Interviewer: What does it take to hold a surface where exposed methionines, prolines and leucines lie among charged side chains? That is the problem posed by this MIP18 family-like domain-containing protein from Sphingobacteriaceae.

The target is: MKIDLTKPEASDQLKAVQVLMLVMDPELGINIVDMGLIYDINLTDPSRIVVTMTLSSSYCPMGDSIVHGVEKTLQQQFPQRAIIIELVWDPIWTPDRISEEGKSLLERE

The starting minibinder is: GSLREEAREMFEYYEEQFEKAMERYERFLRRAERRDDEYRDRLIFNLEFSMDIARESYEDFLRMYERIMEEQ

Folding the sequences together gives this model.
Amino acid sequence: MKIDLTKPEASDQLKAVQVLMLVMDPELGINIVDMGLIYDINLTDPSRIVVTMTLSSSYCPMGDSIVHGVEKTLQQQFPQRAIIIELVWDPIWTPDRISEEGKSLLERE
Amino acid sequence: GSLREEAREMFEYYEEQFEKAMERYERFLRRAERRDDEYRDRLIFNLEFSMDIARESYEDFLRMYERIMEEQ
Repeated sequence: MKIDLTKPEASDQLKAVQVLMLVMDPELGINIVDMGLIYDINLTDPSRIVVTMTLSSSYCPMGDSIVHGVEKTLQQQFPQRAIIIELVWDPIWTPDRISEEGKSLLERE
Repeated sequence: GSLREEAREMFEYYEEQFEKAMERYERFLRRAERRDDEYRDRLIFNLEFSMDIARESYEDFLRMYERIMEEQ
């Protein structure tokens, strides 16, 4: 996910990414941002945040834990915004989406 | 395999994934407790929240499995 620093919402997007790094994927044992599960965070409308995200598979037993974790974390940071999760399966997640920092973290598990 | 065998295999897989997830969450909690930055308490809260949701999901799955096995 890329952030356009020239947009007025960029500061809030950076903060959203920062707090989403507190949400851990228990299957791989790294945070969901470095895992590449977050496809988009839209804060253009000041009344809401729309998160487009995925899971490592459609049969992820811990998926509810991750999705509810995203909602909770963002609600804590942005208490005046409604948090909307758009869970998608296209494009499909693959290990190629793991960041370089994520790959480094996986080596320690 | 029979439907009963297939259901048992699915349950054993879910149980294994749940146990592994809880072990990983616990390791993350131990590391988070050692942090000294502004995110320490939020990370701890998020990890505990995730563990609670995972337990609830596992309990729901267990009830579903028991219902299936009783009907077979």

Designer: Its two helices need to cover greasy patches without stranding polar groups away from water. Every structure and outcome here is computed, and none comes from an experiment.

Interviewer: What happens with F28E and S57D?

Designer: A predicted loss against the starting design, which remains the incumbent. Binder F28, in helix 1, rests on target M24 and G29, while S57, in helix 2, grazes target D64. The mutant has no reliable pose. Acid beside a greasy patch or beside another acid could be responsible.

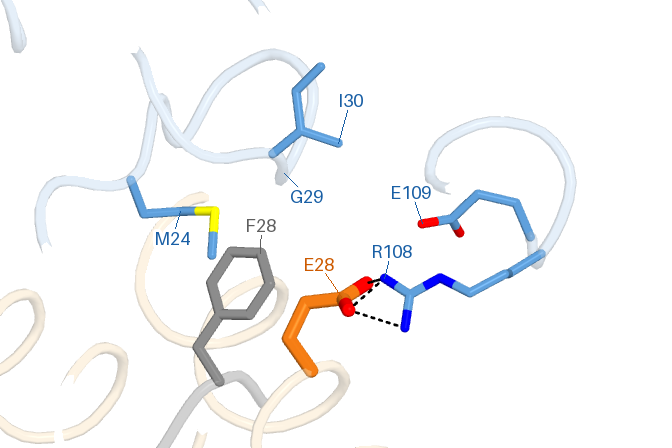
F28E is shown near target M24 and G29, with the old side chain gray, the new one orange and target residues blue. The close-ups each come from a single predicted structure, whose polar contacts are dashed; some don't hold up in repeat predictions, and the text doesn't count them.

Interviewer: And N46I with L47E, in helix 2?

Designer: The pair is predicted to be very harmful. N46 hydrogen-bonds to target T73 and L47 lies against target M24, but the mutant cannot be placed with confidence. Isoleucine cannot make that bond, and glutamate probably suits methionine poorly.

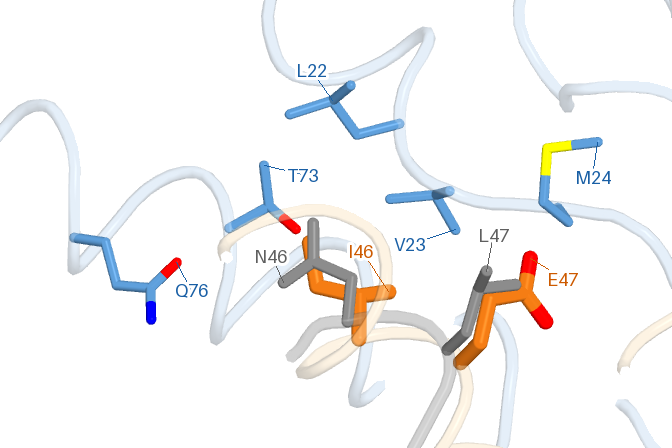
N46I and L47E are laid onto the earlier pose, near target L22, M24 and T73.

Interviewer: What about Q17K with N46S?

Designer: A large predicted gain, and both are carried forward. In helix 1, K17 lies on target P61 as glutamine does. S46 trades the bond to target T73 for contact with L22 and M24. The pose shifts, with binder Y14 leaving target P61, and binder Y25 exchanging its hydrogen bond to target S65 for one to the M24 backbone. The smaller serine may let the helices settle differently, though neither mutation is tested alone.

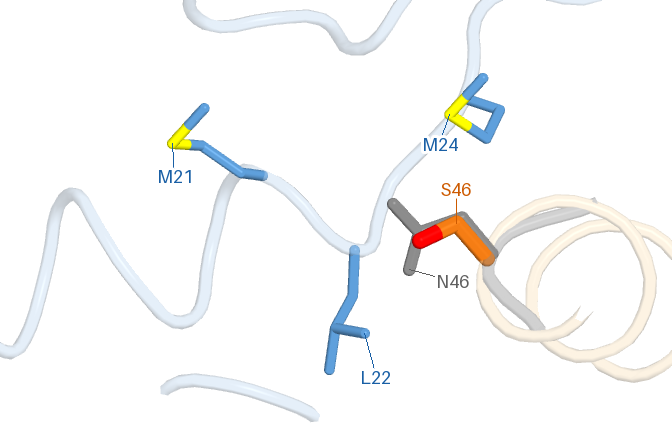
N46S is shown near target M21, L22 and M24, with the old binder laid onto the new pose.

Interviewer: How do F28L and L47V fare?

Designer: This mutant is much less likely to bind, by the model. Binder F28 spans target E27, L28 and G29, whereas leucine reaches only G29. V47 still touches target M24. Both side chains shrink, so thinner coverage of this loop is a plausible cause.

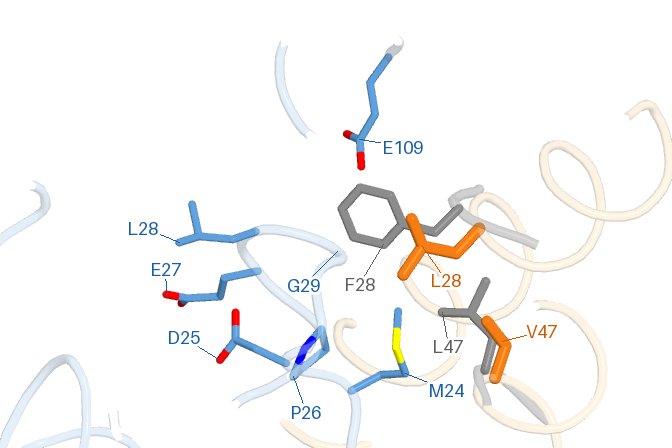
F28L and L47V are shown beside the target loop from M24 to G29.

Interviewer: And Y39D with I53V, both in helix 2?

Designer: They are predicted to be helpful and join the incumbent. Y39 only brushes target E101, and D39 puts a like charge near it. V53 keeps isoleucine's contacts with target S65, H68 and G69 but loses K72. Those contacts do not explain the gain.

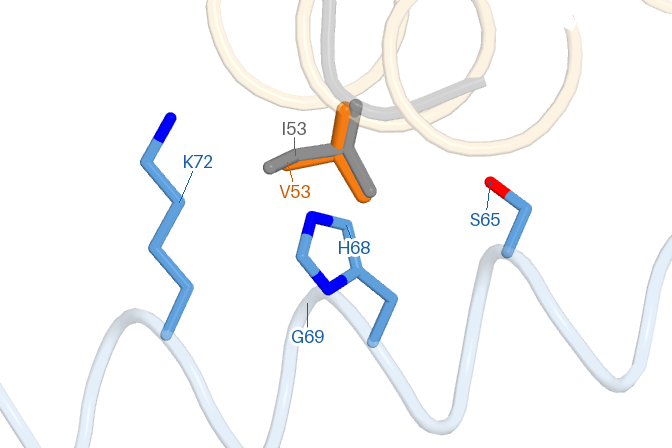
I53V is shown with target S65, H68, G69 and K72.

Interviewer: What comes of R35K, F49Y and E56D?

Designer: A predicted loss. In the binder's loop, K35 drops arginine's like-charge contact with target R108. In helix 2, F49 touches target L22, K72 and T73, while tyrosine lies on H68, G69 and K72 in a shifted pose. E56 hydrogen-bonds to target H68 and forms a salt bridge with K72. The shorter aspartate does neither, which may be the cost.

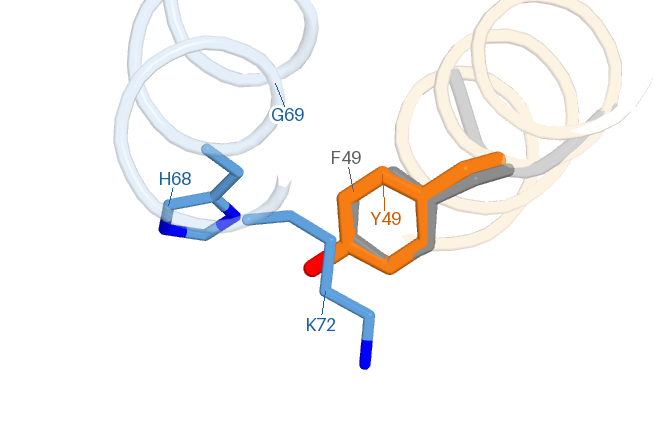
F49Y is shown with target H68, G69 and K72, with the old binder laid onto the new pose.

Interviewer: Suppose we take F28W, R42L and S50I.

Designer: That mutant is more likely to bind, by the model, and becomes the incumbent. The pose moves, and W28 covers target M24, P26 and G29. In helix 2, R42 has no lasting contact, but leucine nestles among target V19, L22, T73, Q76 and Q77. I50 gives up serine's hydrogen bonds to the target's L22 and M24 backbone and sits on S65 and G69. Binder K17 also gains a salt bridge to target E27 as binder R24 loses one. More buried nonpolar surface probably helps, but the credit cannot be divided.

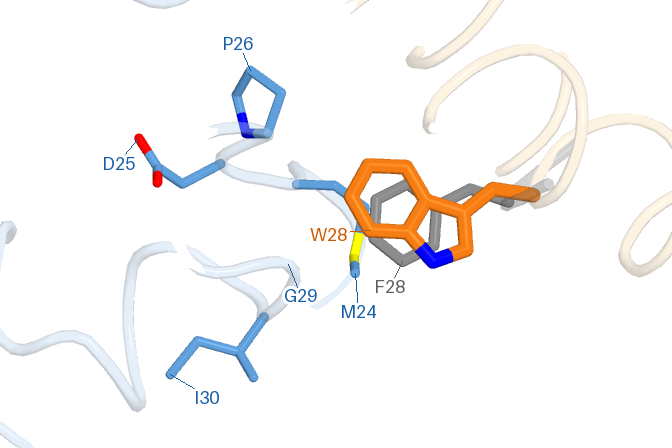
F28W is shown near target M24, P26 and G29, with the old binder laid onto the new pose.

Interviewer: What about R24W, L42N and I50K?

Designer: A large predicted loss, with no dependable pose. Binder R24, in helix 1, hydrogen-bonds to the backbone of target P26 and E27, which tryptophan is unlikely to reproduce. The other mutations put an amide and a charge where hydrocarbon meets the target's helices. Any of them could be costly.

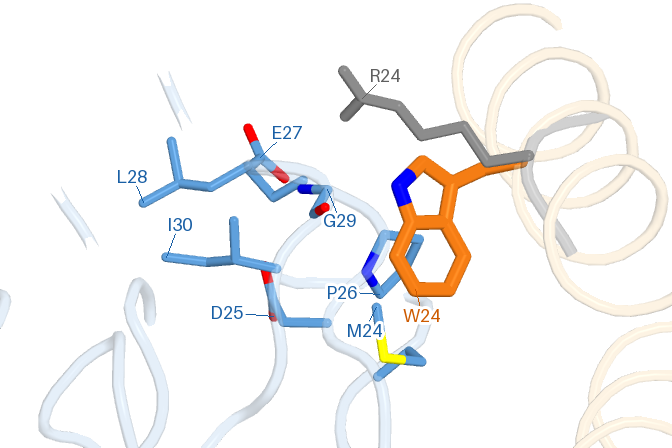
R24W is laid onto the earlier pose, near target P26, E27 and G29.

Interviewer: And F45Q with I50N, in helix 2?

Designer: Binding becomes much less likely, by the model. F45 lies across target K72, T73 and Q76, whereas glutamine just hydrogen-bonds to Q76. N50 replaces isoleucine's packing with a backbone hydrogen bond to target S65, and binder Y25 loses its hold on target M24. The new bonds apparently cannot repay the lost packing.

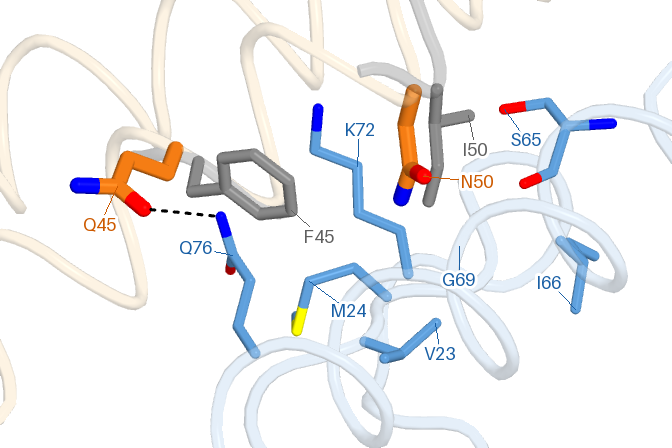
I50N and F45Q are shown near target S65, G69, K72 and Q76.

Interviewer: How about Y25L with S46G?

Designer: The prediction is a steep loss, and no convincing pose emerges. Binder Y25, in helix 1, fits against target M24, P26 and M62 while bonding to the M24 backbone. Leucine has neither the ring nor the hydroxyl. S46 only skims target L22, V23 and T73, but glycine could loosen helix 2.

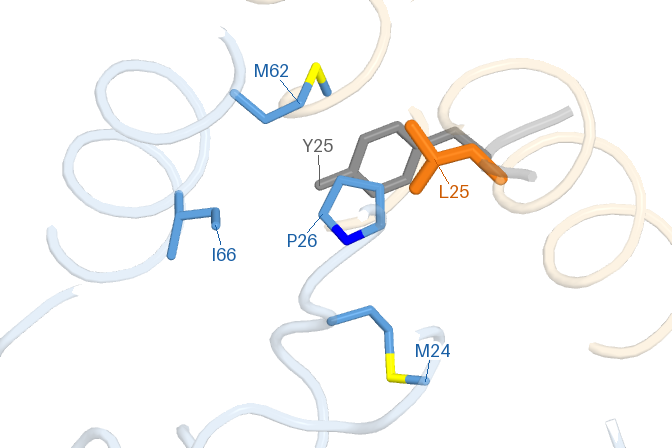
Y25L is shown with target M24, P26, M62 and I66.

Interviewer: What do L42F, S46N and S57I do?

Designer: Together they are predicted to be very harmful, leaving the pose uncertain. All enlarge side chains in helix 2. Phenylalanine may overfill leucine's niche by target V19 and L22, asparagine may crowd target T73, and isoleucine offers target D64 no polar partner.

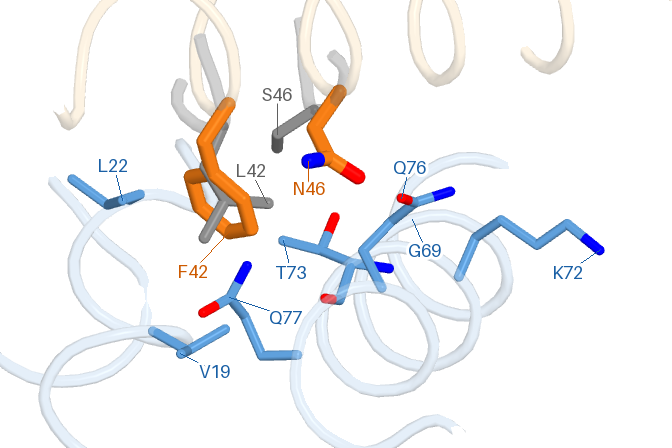
L42F and S46N are laid onto the earlier pose, near target V19, L22, T73 and Q76.

Interviewer: And R31D with L47E?

Designer: A large predicted loss, without a trustworthy pose. Binder R31, in helix 1, lightly touches target E109, which aspartate could repel. L47 rests on target M24. Both mutants carrying L47E fare badly, suggesting that charge is unwelcome there, although it never appears alone.

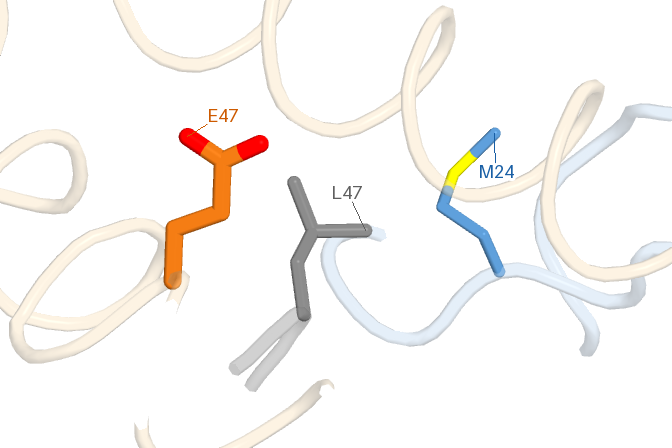
L47E is laid onto the earlier pose, beside target M24.

Interviewer: What about F18L, W28F and F45Y?

Designer: This combination is far less likely to bind, by the model. Position 18, in helix 1, is only at the fringe of target M62 either way. F28 keeps target M24 and G29 but loses P26, Y45 keeps target K72 and Q76 but loses T73, and binder Y13 leaves target P61. These modest changes may add up, though they only partly explain so large a drop.

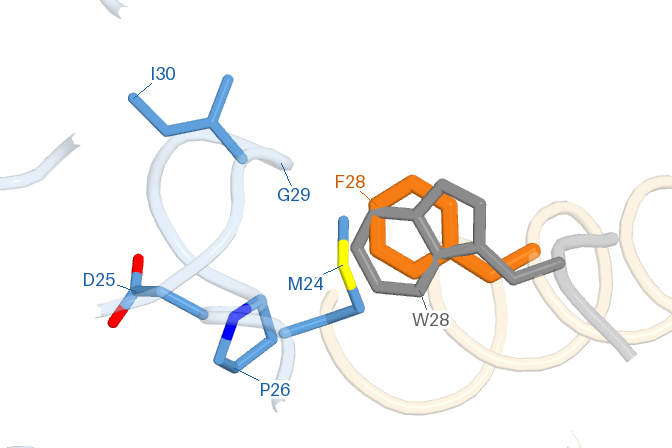
W28F is shown with target M24, P26 and G29.

Interviewer: How do E5R and S57N turn out?

Designer: A predicted gain, and the incumbent takes both. Position 5, in helix 1, has no stable target contact before or after. N57 turns serine's glancing contact with target D64 and S65 into a hydrogen bond to D64. A neutral donor suits that acid, so this is the likelier contributor, though E5R could act indirectly.

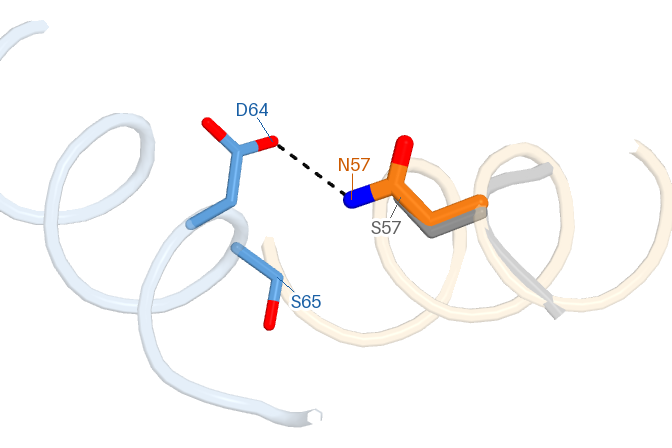
S57N is shown with target D64 and S65.

Interviewer: And L3F with R4L?

Designer: They are predicted to be neutral, so the incumbent stands. Both sit early in helix 1, where neither the old nor the new side chains engage the target.

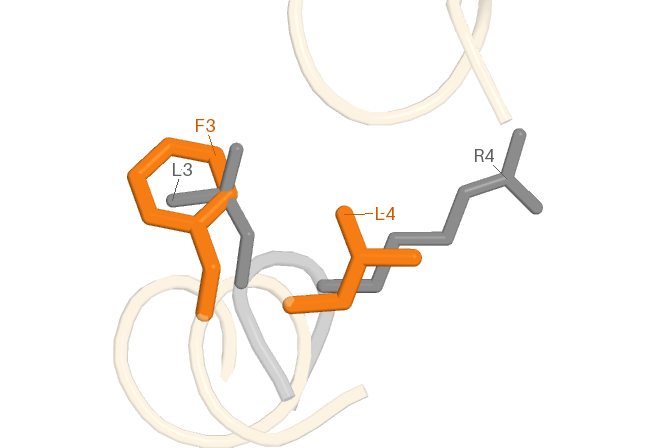
L3F and R4L are shown, with no target residue close enough to draw.

Interviewer: What about D36R with E48R?

Designer: Essentially no predicted change, and they are not kept. Position 36 in the loop and position 48 in helix 2 make no lasting target contact with either charge, which probably explains the indifference.

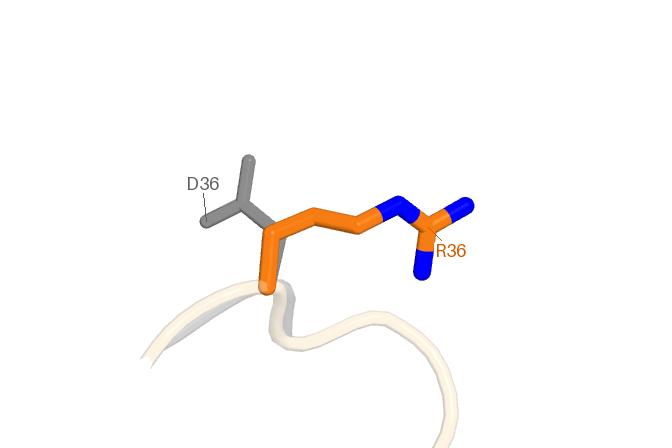
D36R is shown, with no target residue close enough to draw.

Interviewer: Which design comes out best overall?

Designer: The one carrying E5R, Q17K, F28W, Y39D, R42L, N46S, S50I, I53V and S57N. It is far more likely to bind than the start, by the model, and its predicted interface is confident.

Its sequence is: GSLRREAREMFEYYEEKFEKAMERYERWLRRAERRDDEDRDLLIFSLEFIMDVARENYEDFLRMYERIMEEQ

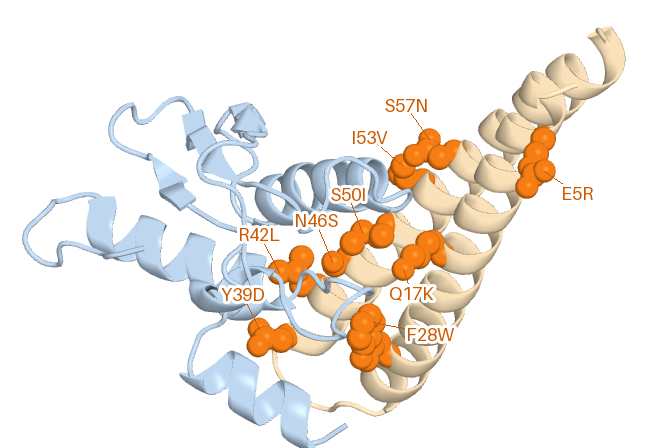
The final complex is shown with the target pale blue, the binder pale orange and the side chains that differ from the start as orange spheres.

Interviewer: So what does this target want from a binder?

Designer: On helix 1, the predictions favor broad aromatics, Y25 and W28, over the target's M24 and P26, with R24 bonding to that loop's backbone and K17 pairing with target E27. On helix 2, they favor nonpolar L42, F45, F49 and I50 against the target's helices, and L47 on target M24. A small serine suits position 46, and a neutral donor at 57 suits target D64.

They disfavor acids at binder positions 28, 47 and 57, smaller side chains over the target's M24 loop, and polar replacements for the packing at 42, 45 and 50. Because these mutations come in groups, each individual preference remains an inference.